Minibinder substitutions against a Paenibacillus DUF309 domain-containing protein

Target sequence (possibly a single domain of the protein): MSKYPQAYIDYLIYFHSQRDYFECHEVLEEYWKEHPNDPLATAYVGCIQVAVSLYHQRRGNLAGAVKMLQSALKNFIESDLIKLGIEPDDFRAQLTARLAQLTAPDFQYEDLNIPLADAELEEICVKQSIEKALMWQCYSDFSNTYLINKHTLRDRSVVIAERELSRQTKQAAKRVKE

Starting minibinder, 72 residues: MSEEQIRQYPHEVIAIILRYGMLDNIDPDIDRRFDEAVEEFERRQNNGQYDNEEDQALIAALRAILEEAEAQ

The site on the DUF309 protein was mostly helical. Along binder helix 1, His11 lay against target Trp32 and Pro36, Ile14 against target Trp32 and Val45, Leu18 against target Glu29, Ile48 and Gln49, and Met22 against target Phe22, Val52 and Tyr55. The backbone of binder Gly21 hydrogen-bonded to target His56. Salt bridges joined binder Asp24, in the following loop, to target Arg59, and binder Asp31 and Asp35, on helix 2, to target Lys67.

All structures and outcomes here were computed, so experiments might show something different. Each variant carried substitutions in the binder and was compared with the parent sequence, the best design up to that point.

1. With Leu18 to Ala and Asp24 to Phe, predicted engagement with the target faded sharply. The variant could not be placed reliably, so its contacts were unknown. Alanine removed most of a side chain that had rested on target Glu29, Ile48 and Gln49, and phenylalanine removed the charge paired with target Arg59. Either loss could have been responsible.

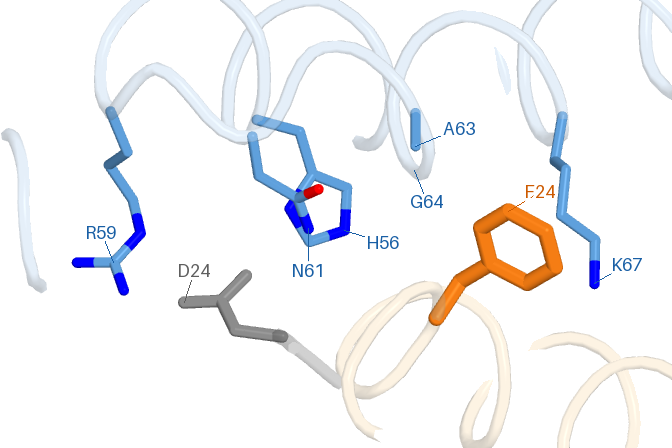
Asp24 to Phe, overlaid on the parent pose near target His56, Arg59 and Asn61, with the old side chain gray, the new one orange and target residues blue. Throughout, dashed lines are the polar contacts of just the one model drawn; only those that persist from model to model count as bonds in the text.

2. According to the structural model, Ile14 to Pro with Leu23 to Ile left binding about the same. Proline kept the contact with target Trp32 but lost target Val45, and the pose shifted, perhaps because proline distorts helices. Binder loop residue 23 only grazed target His56 and Asn61 in either form. Neither substitution was kept.

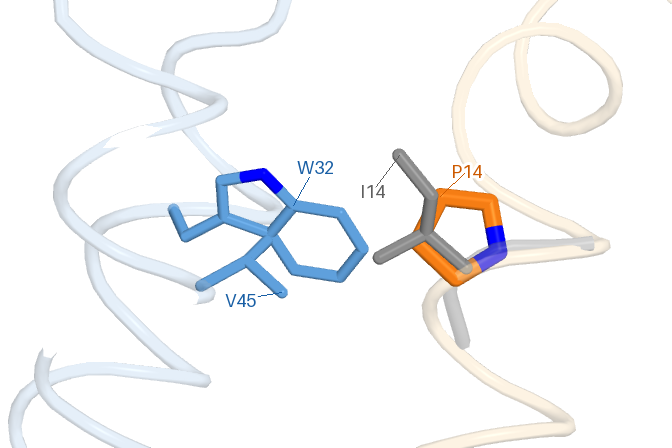
Ile14 to Pro beside target Trp32 and Val45, with the parent overlaid on the new pose.

3. Once Gly21 to Phe was made, the binder was expected to grip the target far more loosely than the parent sequence did. No dependable pose emerged. Glycine had brought the helix 1 backbone within hydrogen-bonding distance of target His56, an approach that probably left no room for an aromatic ring.

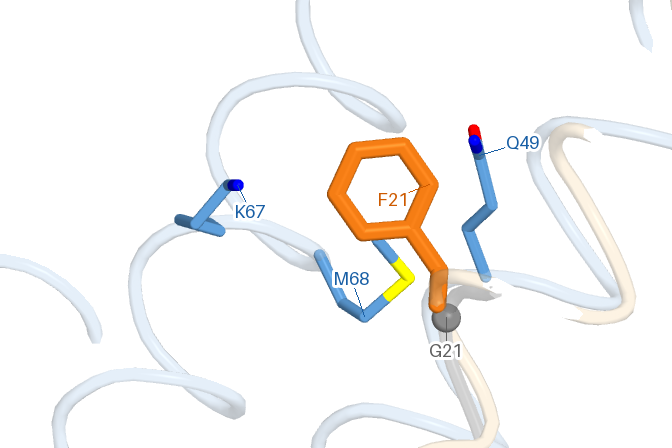
Gly21 to Phe, overlaid on the parent pose near target Gln49, Lys67 and Met68.

4. With Asp24 to Trp and Asp35 to Phe introduced, predicted affinity fell, and the binder's placement became uncertain. Neutral aromatic side chains could not replace the salt bridges to target Arg59 and Lys67, which plausibly accounted for the drop.

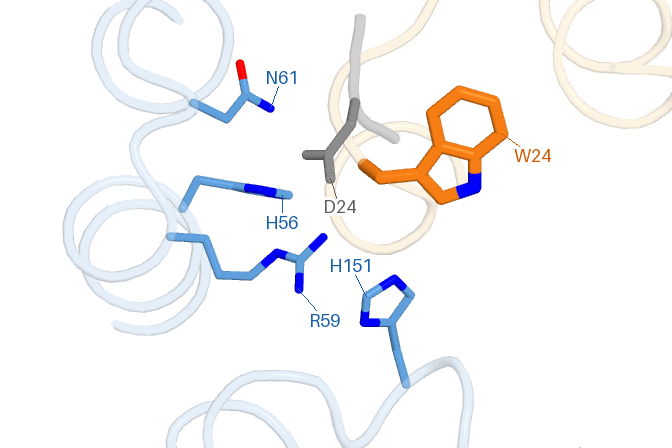
Asp24 to Trp with target His56, Arg59, Asn61 and His151.

5. For the variant combining Ile14 to Thr and Ala37 to Val, modelled engagement intensified. The smaller, more polar threonine still met target Trp32 and Val45, while residue 37 on binder helix 2 had no lasting target contact before or after. Binder Gln8 gained a hydrogen bond to target Thr42. Neither substitution could be credited alone, and both entered the parent sequence.

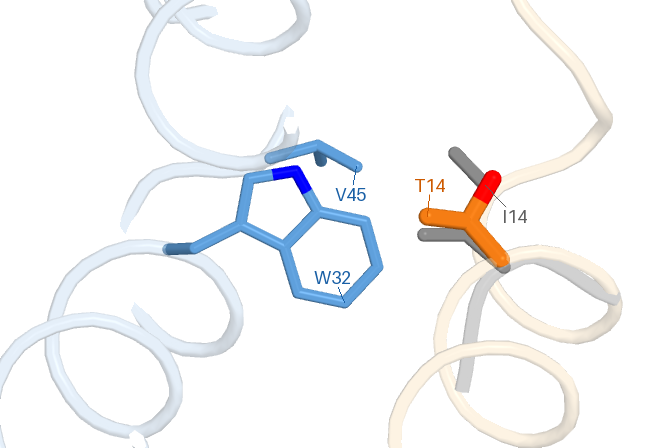
Ile14 to Thr with target Trp32 and Val45.

6. In the model, Met1 to Ala with His11 to Val decreased binding. Histidine had spanned target Trp32, Lys33 and Pro36, whereas the shorter valine reached only Trp32. Binder residue 1 lost just a glancing contact with target Ile77, so the missing histidine ring seemed the likelier cause.

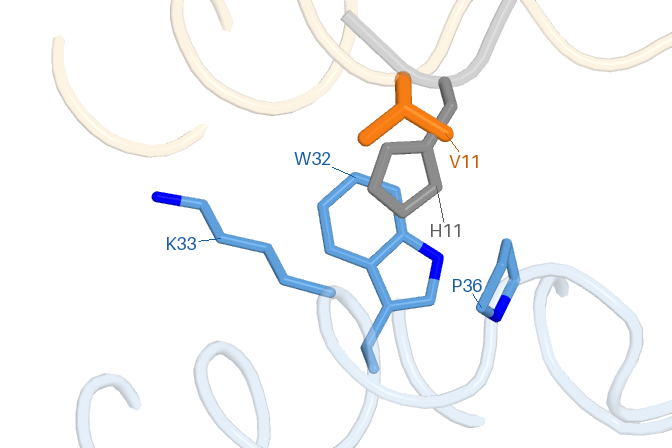
His11 to Val with target Trp32, Lys33 and Pro36.

7. After Met1 to Asp, the binder was predicted to hold on about as tightly as the parent sequence. The faint contact with target Ile77 disappeared, as did the bond from binder Gln8 to target Thr42, suggesting that neither mattered much. The substitution was not retained.

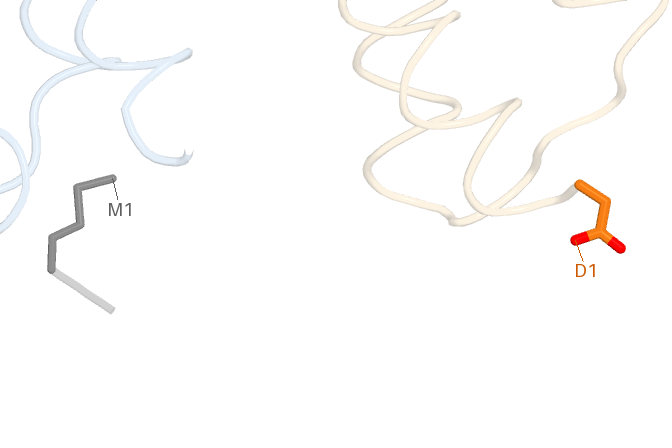
Met1 to Asp, with the parent overlaid on the new pose and no target residue near enough to draw.

8. With Gln8 to Phe and Asp35 to Ala in place, computed affinity fell steeply. Phenylalanine on helix 1 merely brushed target Thr42, where glutamine had hydrogen-bonded, and alanine gave up the salt bridge to target Lys67. Since variant 7 had tolerated losing that hydrogen bond, the salt bridge was the stronger suspect.

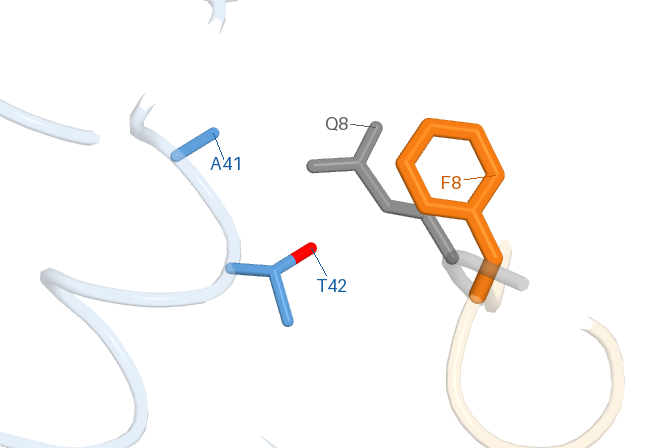
Gln8 to Phe with target Ala41 and Thr42.

9. The Met22 to Leu variant's predicted engagement remained steady. Leucine still nestled among target Phe22, His25, Val52 and His151, but lost target Tyr55 and a backbone hydrogen bond to His151. Binder Gln8 also let go of target Thr42. The remaining hydrophobic packing apparently sufficed, though the parent sequence kept methionine.

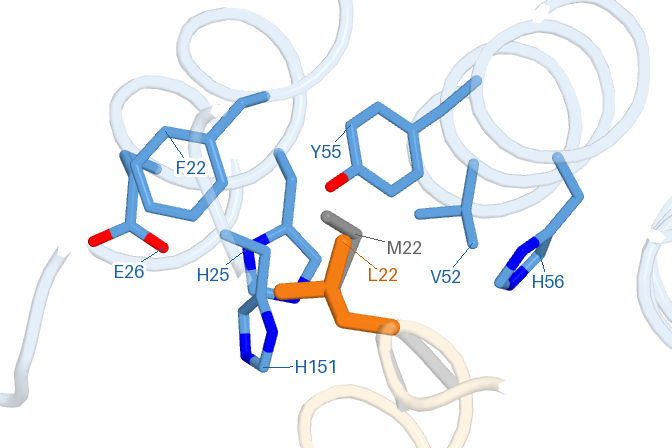
Met22 to Leu with target Phe22, His25, Val52, Tyr55 and His151.

10. According to the model, Thr14 to Ile with Arg19 to Trp greatly decreased binding. Residue 14 stayed against target Trp32 and Val45. Tryptophan on helix 1 reached target Phe22, His25 and Arg154, where arginine had made no persistent contact, while binder Asp24 lost a hydrogen bond to target Asn61. The bulky ring may have disturbed the fit, but giving up threonine could also have contributed.

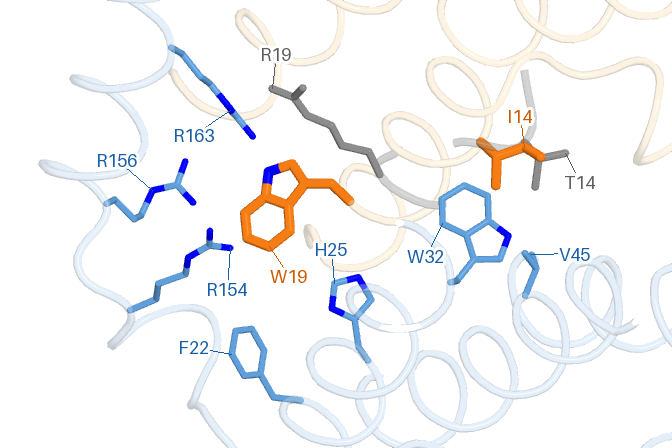
Arg19 to Trp and Thr14 to Ile with target Phe22, His25, Trp32, Val45 and Arg154.

11. Once Pro10 to Lys was made, the binder was expected to grip more tightly than the parent sequence did. Contacts did not explain this: neither residue consistently touched the target, and binder Gln8 lost its bond to target Thr42. Lysine suits a helix better than proline and may have steadied helix 1. The substitution was carried forward.

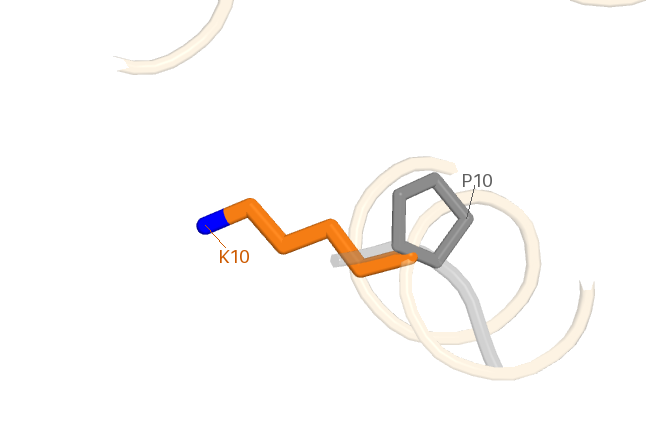
Pro10 to Lys, with no target residue near enough to draw.

12. With Asp24 to Ala introduced, predicted affinity fell. Aspartate had paired with target Arg59 and leaned on target Asn61, whereas alanine only skimmed these and target His56. Made alone, this substitution supported a role for the loop's negative charge.

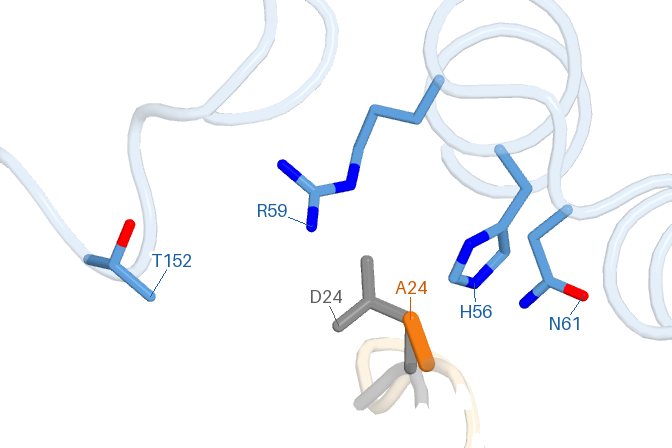
Asp24 to Ala with target His56, Arg59 and Asn61.

13. For Leu18 to Phe with Asp35 to Leu, modelled engagement faded markedly. Phenylalanine met the same target residues as its predecessor (Glu29, Trp32, Val45 and Ile48), though it may have crowded them. Leucine at 35 could not form the salt bridge and scarcely reached target Lys67. The effects could not be separated.

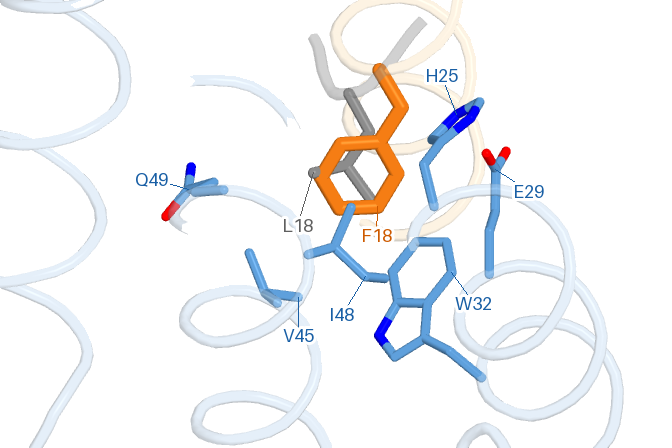
Leu18 to Phe with target Glu29, Trp32, Val45 and Ile48.

14. In the structural model, Ala15 to Leu with Leu18 to Val decreased binding substantially. Leucine at 15, on helix 1, extended beyond target Trp32 to Glu29 and Lys33, but valine at 18 lost target Trp32 and only grazed His25, Glu29, Val45 and Ile48. Binder Arg19 gained a salt bridge to target Glu29 while nearing the like-charged target Lys33. Looser central packing and that repulsion may have outweighed the additions.

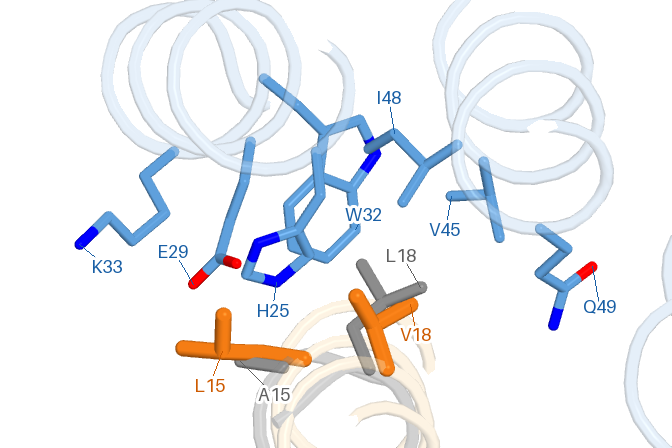
Leu18 to Val and Ala15 to Leu with target Glu29, Trp32, Lys33, Val45 and Ile48.

15. After Arg7 to Thr, the predicted grip roughly matched that of the parent sequence. A hydrogen bond from helix 1 to target Asn37 gave way to light contact with target Pro36 and Asn37, suggesting that this bond contributed little. Arginine was retained.

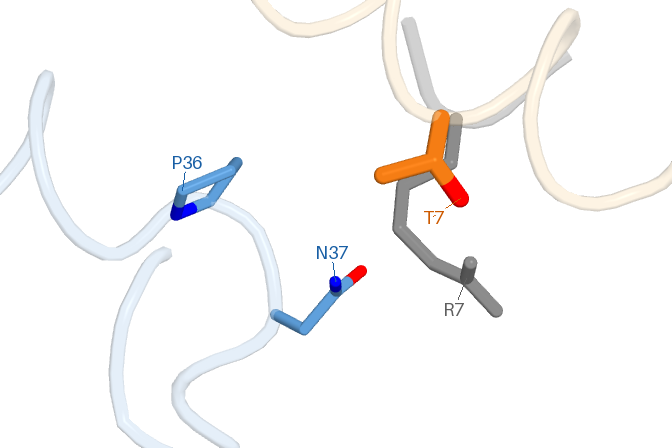
Arg7 to Thr with target Pro36 and Asn37.

16. With Asp35 to Ser and Glu42 to Ile introduced on helix 2, computed affinity dropped. Serine, polar but uncharged, hardly met target Lys67, and binder residue 42 lost a marginal contact with target Lys74. The broken salt bridge was again the likelier explanation.

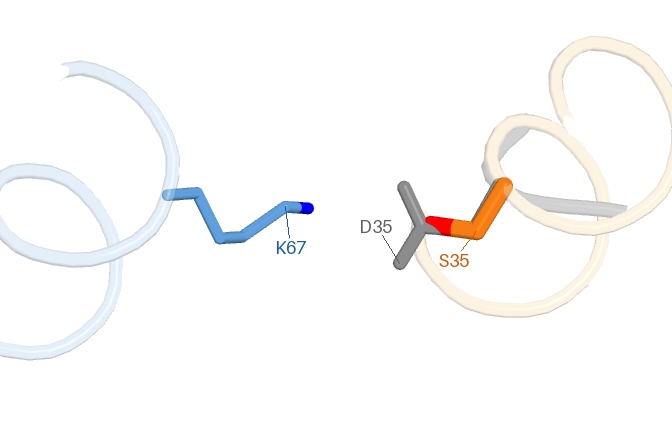
Asp35 to Ser with target Lys67.

17. For His11 to Val with Ala15 to Phe, predicted engagement weakened. Valine still touched target Trp32 but lost the hydrogen bond to its backbone and the contacts with target Lys33 and Pro36. Phenylalanine spread from target Trp32 onto Glu29 and Lys33, while binder Leu18 lost target Glu29. As in variant 14, added bulk at 15 apparently did not offset losses nearby.

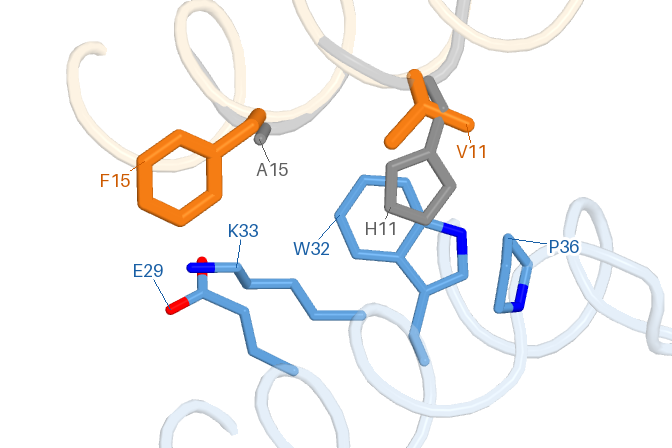
Ala15 to Phe and His11 to Val with target Glu29, Trp32, Lys33 and Pro36.

The best design was variant 11, carrying Pro10 to Lys, Ile14 to Thr and Ala37 to Val. Its predicted binding was far better than that of the starting minibinder, and its interface was modelled with confidence.

Final sequence: MSEEQIRQYKHEVTAIILRYGMLDNIDPDIDRRFDEVVEEFERRQNNGQYDNEEDQALIAALRAILEEAEAQ

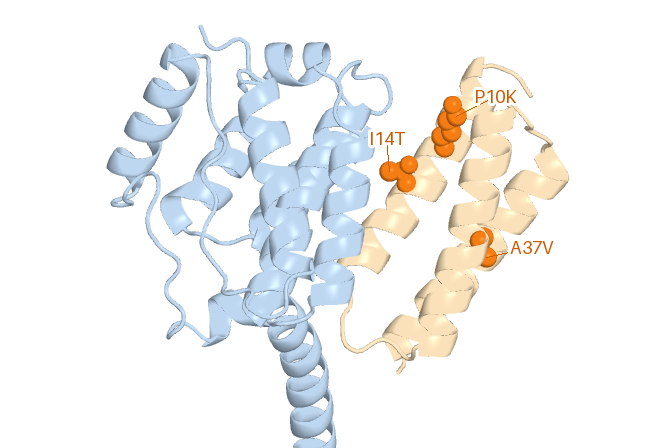
The final complex, with the target pale blue, the binder pale orange and side chains that differ from the start as orange spheres.

The predictions favored a binder helix fitted closely along target Trp32, Val45 and Ile48, with histidine at 11, a small residue at 15 and leucine at 18, although those positions were only changed in paired substitutions. They also favored glycine at binder position 21 and accepted either methionine or leucine at 22, against target Phe22 and Val52. Binder Lys10 helped without a steady contact, and Thr14 and Val37 helped as a pair.

Beyond that helix, the predictions favored acidic binder residues facing the target's positive charges: Asp24 toward Arg59 and Asp35 toward Lys67, alongside the untested Asp31. They disfavored designs that neutralized position 24 or 35, resized Leu18, shortened His11 or put a ring at 21, and the extra contacts from bulky residues at 15 or 19 never came with a gain.